The target is a NIPSNAP domain-containing protein from Acidimicrobiia.

Target sequence: MSHLYEFRDYHFNGDFDAYKEWWKEGLAVLGARMDVLGVWFDCGIPARISGADPMPLPHGSANVTWVIRWDDLAQRDQTWEALQDNEEWIACAERHPGFEGYQHMSVRFLEQL

Starting minibinder sequence: SNKERLKKFFNRFAEKGKGVNPGLMGAVLHILMSSNIEKMSPEQLFWKAIKIMKAFKEYSKKPKQTEEEHISFSRDKLGFSDEDVEKIMELLR

A model of the two together, with the target as the first chain:
């Protein structure tokens, strides 16, 4: 059976260094409960876009992408639901440098070729 | 439901009980429960609850607050409209 892949693309314009540091803890907490394939941060190379730009210009392209592999949508939904009551995740979320920094958040569900 | 999720978040925070004004928290919860939260995704609600709890933790570092401080906190830190702030303060009386 093919897996379900969840691609999460964010534009975070708060304290980006604090955000990257937080991700070390976030990745450890989330990775214990889900199959995180990676977390990637903008490296300063401008995006190269051909055709219509799918993101509003004031916010720019995503500067954080992370990917999770799931067995299916039910596993994905159950895991995220359980995290809302998870004390370790809640504590981790409370240390986040500020959710108001998210200018854009998108989630895509994809299959592998 | 999002109402049940919101109650759980507030109860968890109240159980941690670190100098938080329970009257103000109760009033804030009441106004949120009366709002359109069931249209939010569970993820949106989670982060909204985290924002509110973080704001309360910072606000509660001082042992006592004035009515004027409750008004500005509700408006400026929690982002309530003037109408909702008035309702929050009415619930506190």
């Amino acid at each position: 059976m093919s897996h379900l892949y969840e691609f999460r693309d964010y534009h975070f314009n708060g304290d980006f260094d604090a955000y990257k540091e937080w991700w070390k803890e976030g990745l450890a907490v989330l990775g214990a409960r889900m199959d995180v394939l990676g977390v990637w941060f903008d490296c300063g190379i401008p995006a190269r876009i051909s055709g219509a730009d799918p993101m509003p210009l004031p916010h720019g392209s995503a500067n954080v992408t992370w990917v999770i592999r799931w067995d299916d949508l039910a596993q994905r939904d159950q895991t995220w639901e359980a995290l809302q009551d998870n004390e370790e995740w809640i504590a981790c979320a409370e240390r986040h440098p500020g959710f108001e920094g998210y200018q854009h958040m998108s989630v895509r569900f994809l299959e592998q070729l | 439901s999002n109402k049940e999720r919101l109650k759980k978040f507030f109860n968890r925070f109240a159980e941690k009980g670190k100098g938080v004004n329970p009257g103000l928290m109760g009033a804030v919860l009441h106004i949120l429960m009366s709002s359109n939260i069931e249209k939010m995704s569970p993820e949106q609600l989670f982060w909204k609850a985290i924002k509110i709890m973080k704001a309360f933790k910072e606000y509660s570092k001082k042992p006592k607050q004035t009515e004027e401080e409750h008004i500005s906190f509700s408006r400026d830190k929690l982002g309530f409209s003037d109408e909702d702030v008035e309702k929050i303060m009415e619930l506190l009386r």

All structures and binding effects described here come from computation, and none has been measured.

## Variant 1: positions 47 and 50

Q: What is the verdict on W to K at position 47 with I to F at position 50, both in binder helix 3: tighter, looser or the same binding?

A: Much looser, by prediction. In the starting design, W47 rests against target W89, A93, H96 and F99, and I50 against target A93 and E94. The variant cannot be placed reliably on the target, and this pair alone does not show which replacement is responsible. The start remains the running best.

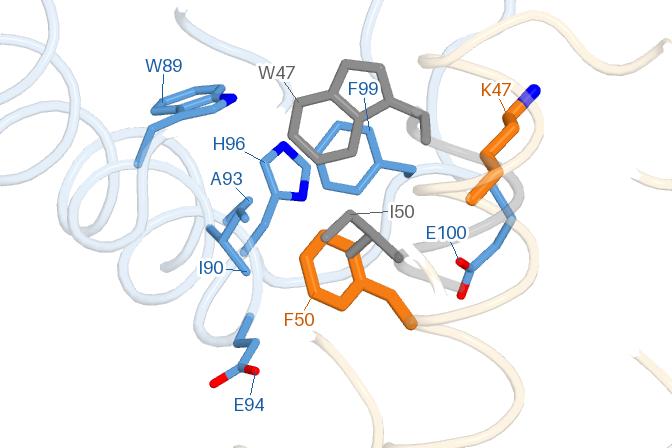
W to K at position 47 and I to F at position 50, with old side chains gray, new ones orange and target residues, including W89, A93 and F99, blue. The close-ups each come from a single predicted structure, whose polar contacts are dashed; a bond that most other predictions lack is treated as absent in the text.

## Variant 2: position 43

Q: Would E to A at position 43, in binder helix 3, count as affinity maturation?

A: No, it erodes predicted affinity. E43 forms a salt bridge with target R8, whereas the small, uncharged alanine finds no lasting partner. Binder F9 gains a contact with target I90, apparently too little to compensate.

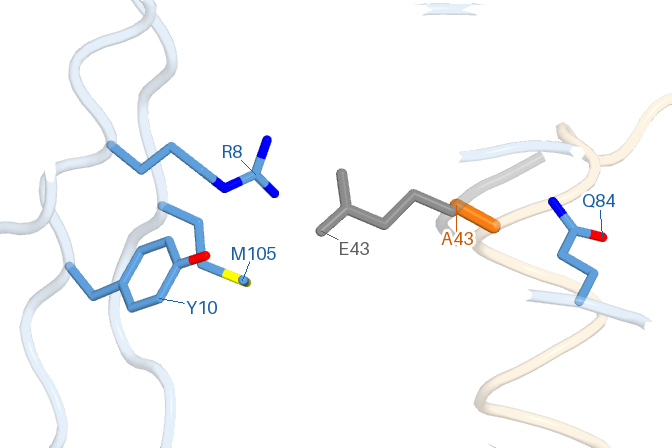
E to A at position 43, with target R8, Y10, Q84 and M105.

## Variant 3: position 47

Q: Does W to K at position 47 alone make a better or a worse binder?

A: A far worse binder is predicted, with no dependable bound arrangement. In the starting pose, the tryptophan ring lies against a largely aromatic patch of the target, and a flexible, charged lysine is probably a poor substitute there.

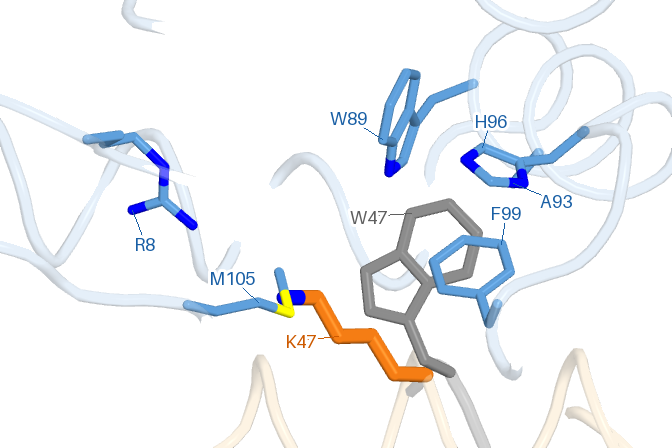
W to K at position 47, with target W89, A93, H96 and F99.

## Variant 4: position 50

Q: If the binder carries only I to F at position 50, does binding get stronger?

A: No, it is expected to weaken greatly. I50 fits against target A93 and E94, and with phenylalanine no convincing complex emerges. Both side chains are hydrophobic, so the difficulty may be fitting a larger ring while the surrounding residues stay as they are.

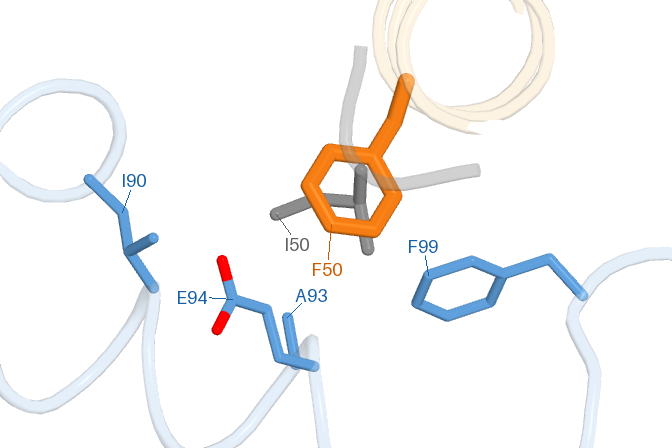
I to F at position 50, with target I90, A93, E94 and F99.

## Variant 5: positions 50 and 51

Q: How would you describe the impact of I to F at position 50 with K to H at position 51?

A: Strongly negative, the prediction says. Binder K51, also in helix 3, has no steady partner on the target beforehand, and the variant's placement is uncertain. A neighbouring histidine does not rescue F50.

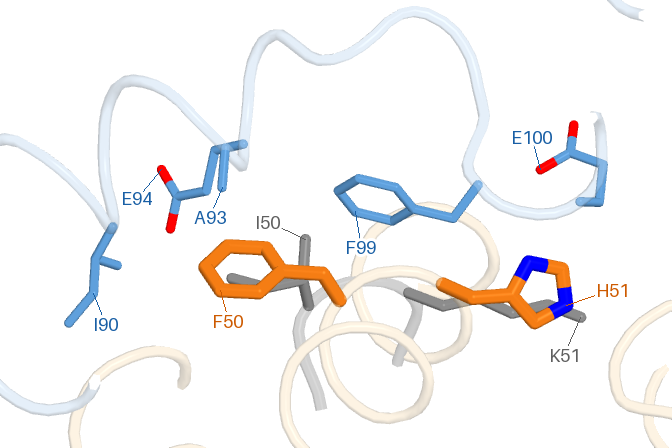
I to F at position 50 and K to H at position 51, with target A93, E94, F99 and E100.

## Variant 6: positions 5 and 16

Q: Is binding tighter, looser or the same with R to H at position 5 and K to L at position 16, in binder helix 1?

A: Looser, as modelled. The salt bridge from R5 to target E81 becomes a hydrogen bond, and the one from K16 to target E87 disappears. Binder F9 picks up target I90. Removing positive charge opposite this acidic surface is the likely cost, though the two effects cannot be separated. The start is still the running best.

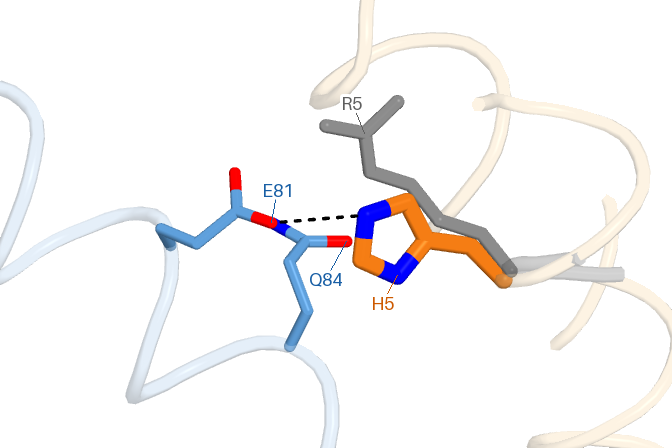
R to H at position 5, with target E81 and Q84.

## Variant 7: positions 50 and 54

Q: Would I to F at position 50 with K to D at position 54, both in binder helix 3, mature affinity?

A: Yes, predicted affinity rises, and this becomes the running best. F50 keeps the contacts with target A93 and E94 and also reaches F99. Where K54 lies against target E94 and hydrogen bonds to the backbone of H96, D54 sits against target G98 and hydrogen bonds to the backbone of F99.

The binder also shifts. Its R5 gains a salt bridge to target D85, its K8 switches from target D85 to E87, and its K16 lets go of E87. Target I90 gains binder F9 and loses binder F46. Since F50 alone fares so poorly, D54 probably supports a pose that accommodates the ring. D54 is not tested alone, so the gain belongs to the pair.

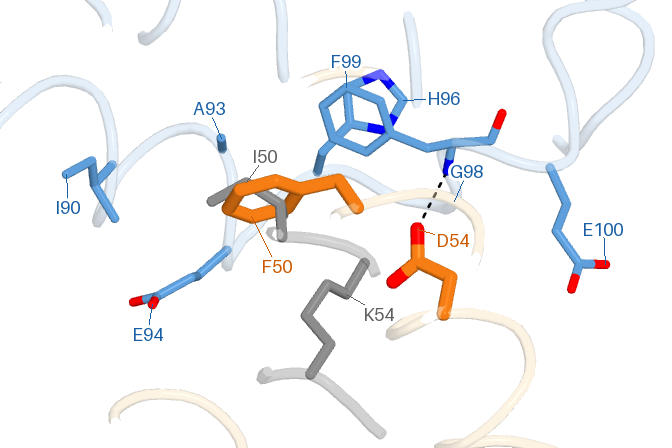
I to F at position 50 and K to D at position 54, with target A93, E94, H96, G98 and F99.

## Variant 8: positions 42 and 55

Q: Do P to R at position 42 and A to Q at position 55, in binder helix 3, give a better or a worse binder?

A: A much worse one, by computation. R42 forms a salt bridge with target E81 but loses proline's contact with Q84. Position 55 only grazes target E100 either way. Salt bridges vanish from binder R5, K8 and K77 to target E81, E87 and E100 respectively, and binder D54 comes near the like charge of E100. These changes plausibly outweigh the new bridge.

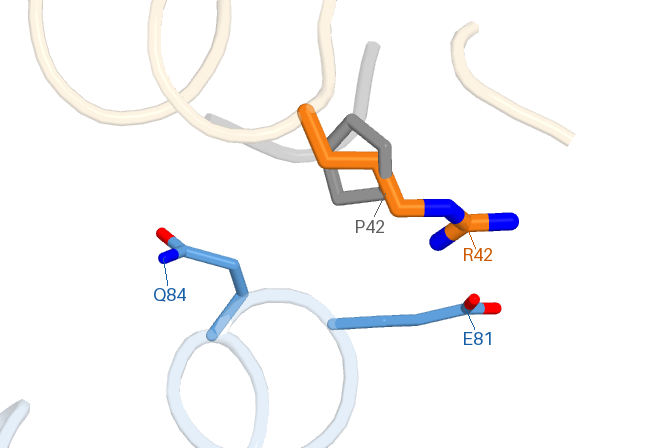
P to R at position 42, with target E81 and Q84.

## Variant 9: position 8

Q: With K to R at position 8, in binder helix 1, does binding get stronger?

A: No, it is predicted to weaken. The charge is preserved, but the salt bridge moves from target E87 to D85. Binder K16 gains contact with target E94, and binder F46 with target I90, so the contacts do not clearly explain the loss.

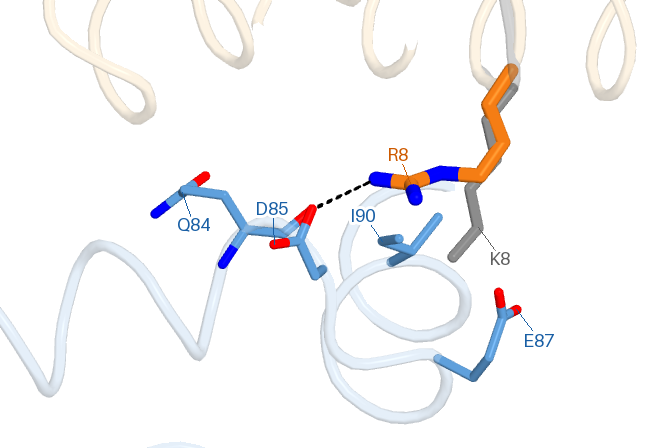
K to R at position 8, with target Q84, D85, E87 and I90.

## Variant 10: position 12

Q: What is the impact of R to E at position 12, in binder helix 1?

A: The computed impact is sharply negative. R12 bridges to target E87 and E94 while leaning on I90. Glutamate would put a negative charge between those acids, and repulsion may be why no reliable complex is found.

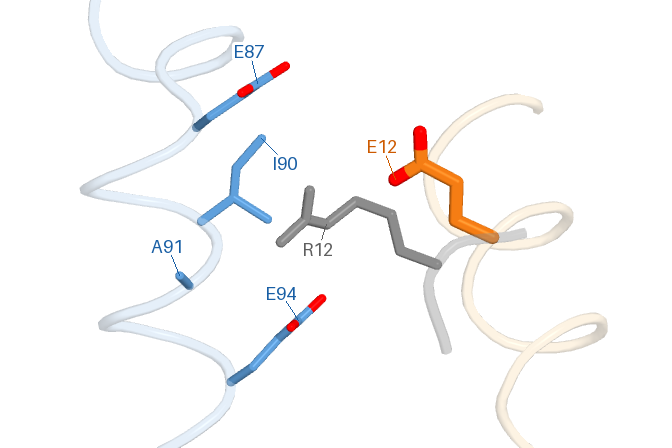
R to E at position 12, with target E87, I90, A91 and E94.

## Variant 11: position 50

Q: Give a verdict on F to T at position 50: tighter, looser or the same?

A: Far looser in the prediction, with the bound position left uncertain. F50 covers target A93, E94 and F99, a surface that the small, polar threonine probably cannot span.

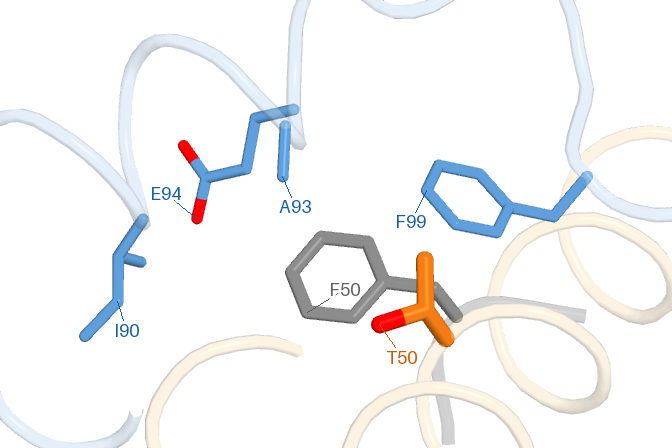
F to T at position 50, with target I90, A93, E94 and F99.

## Variant 12: position 9

Q: Is F to Y at position 9, in binder helix 1, an affinity-maturing replacement?

A: Yes, modelled affinity improves. The ring stays against target I90, and tyrosine adds a hydrogen bond to the backbone of target Q84, presumably through its hydroxyl. Binder D54 also settles against target F99. Adding a polar bond while keeping the hydrophobic contact likely explains the gain. Y9 joins the running best.

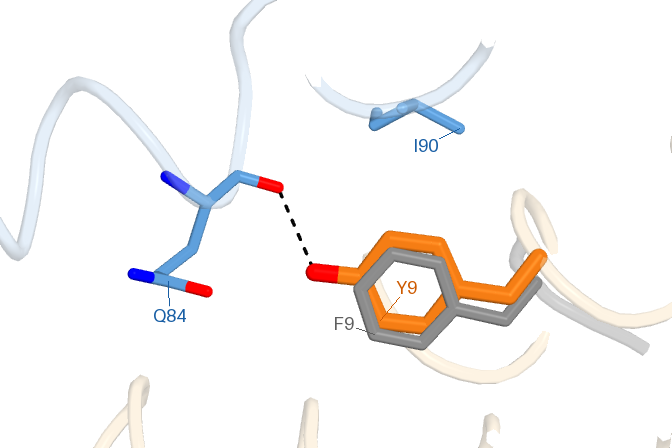
F to Y at position 9, with target Q84 and I90.

## Variant 13: position 42

Q: Could you assess whether P to S at position 42 makes a better or a worse binder?

A: A better binder is predicted. Proline simply rests against target E81 and Q84. Serine keeps the Q84 contact and hydrogen bonds to E81, which suggests that a small polar side chain suits this spot. S42 is carried forward.

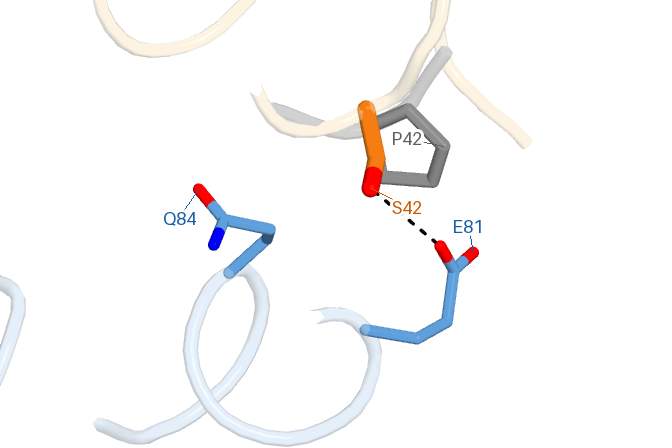
P to S at position 42, with target E81 and Q84.

## Variant 14: position 8

Q: If the present running best carries K to R at position 8, does binding get stronger?

A: No, predicted binding stays about the same. Here both side chains form a salt bridge with target E87, hydrogen bond to the backbone of D85 and touch I90. Unlike in variant 9, arginine preserves lysine's contacts, which may be why it is tolerated. K8 stays.

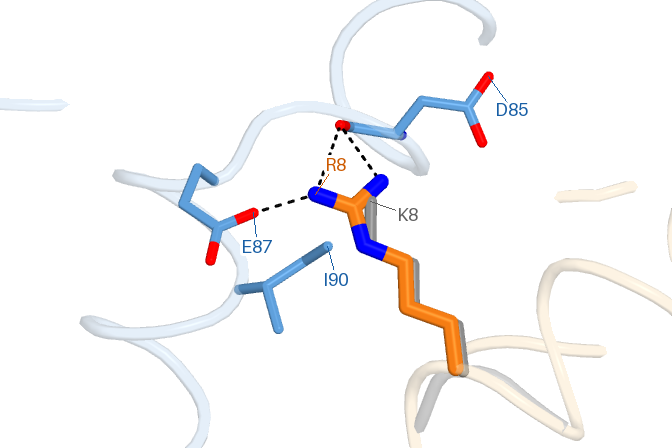
K to R at position 8, with target D85, E87 and I90.

## Variant 15: position 43

Q: How does E to N at position 43 affect binding?

A: Negatively, as computed. E43 now pairs with target R76 and lies against W80, while the shorter, neutral asparagine only brushes target R8, W80 and Q84. As in variant 2, losing a salt bridge to a target arginine is the probable cost.

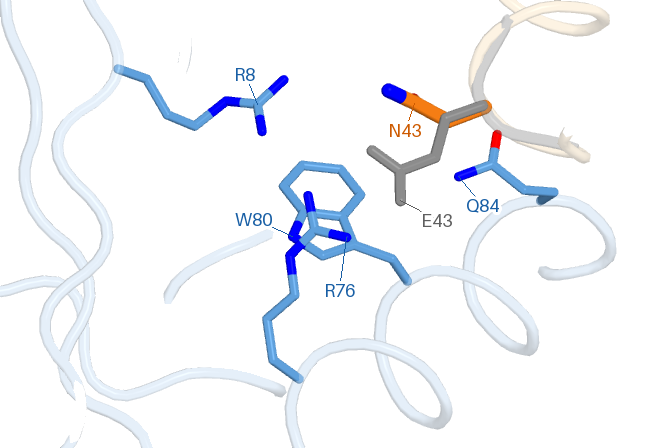
E to N at position 43, with target R8, R76, W80 and Q84.

## Variant 16: position 47

Q: Is binding tighter, looser or the same with W to K at position 47 in the running best?

A: About the same, by prediction. W47 now touches target M105 instead of the aromatic patch. Lysine keeps that contact, although it approaches the like charge of target R8. The contrast with variant 3 suggests that the shifted pose depends much less on this ring. W47 is retained.

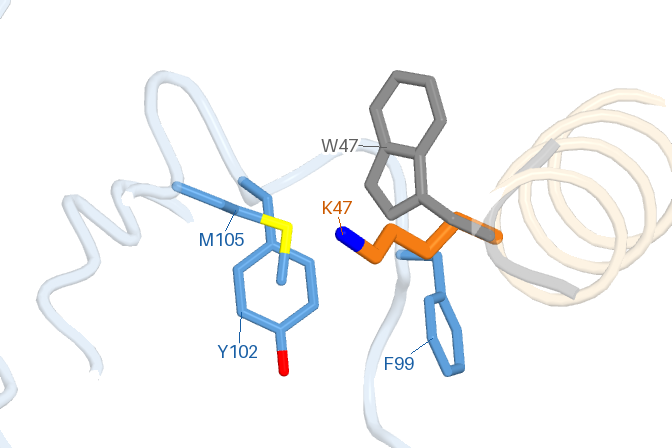
W to K at position 47, with target F99, Y102 and M105.

## Variant 17: positions 42 and 50

Q: Would S to P at position 42 with F to I at position 50 mature affinity?

A: No, expected affinity falls steeply, and no trustworthy pose remains. Restoring these starting residues removes the hydroxyl that bonds to target E81 and the ring that reaches target F99. Both losses may contribute, in unknown shares.

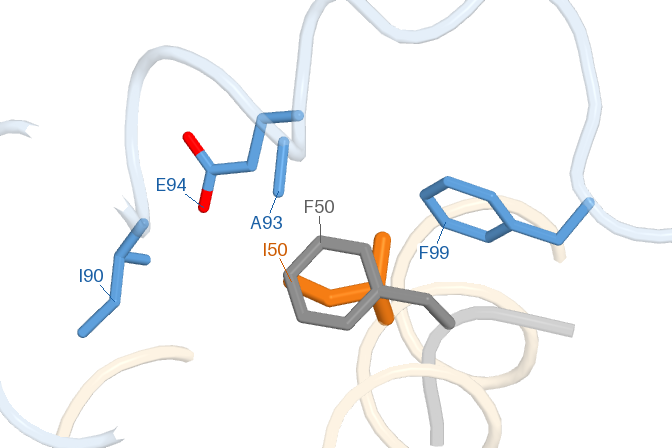
F to I at position 50, with target I90, A93, E94 and F99.

## What this target wants

The best design overall is variant 13, carrying Y9, S42, F50 and D54. It is predicted to bind far better than the start, with a confidently modelled interface.

Final sequence: SNKERLKKYFNRFAEKGKGVNPGLMGAVLHILMSSNIEKMSSEQLFWKAFKIMDAFKEYSKKPKQTEEEHISFSRDKLGFSDEDVEKIMELLR

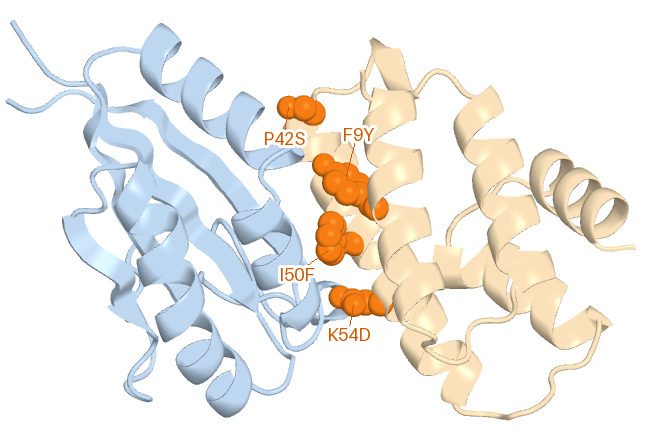
The final complex, with the target pale blue, the binder pale orange and side chains that differ from the start as orange spheres.

On binder helix 1, the predictions favor positive side chains at positions 5, 8, 12 and 16, facing target E81, D85, E87 and E94. Among them, tyrosine at position 9 supplies a ring for target I90 and a hydrogen bond to the Q84 backbone.

On helix 3, they favor a small hydrogen bond donor at position 42, an acid at 43 for target R76, and F50 together with D54 to engage the region around target F99. Binder F46 against target Q84, W89 and A93, K51 against target F99, and K77 of helix 4 paired with target E100 complete the interface, though none is tested alone.

The predictions argue against reversing the charge at position 12, neutralizing position 43, introducing F50 without D54, or shrinking F50 once the pair is in place. Positions 8 and 47 tolerate replacements in the final design that are costly earlier, so each replacement is best judged against the contacts of the design that receives it.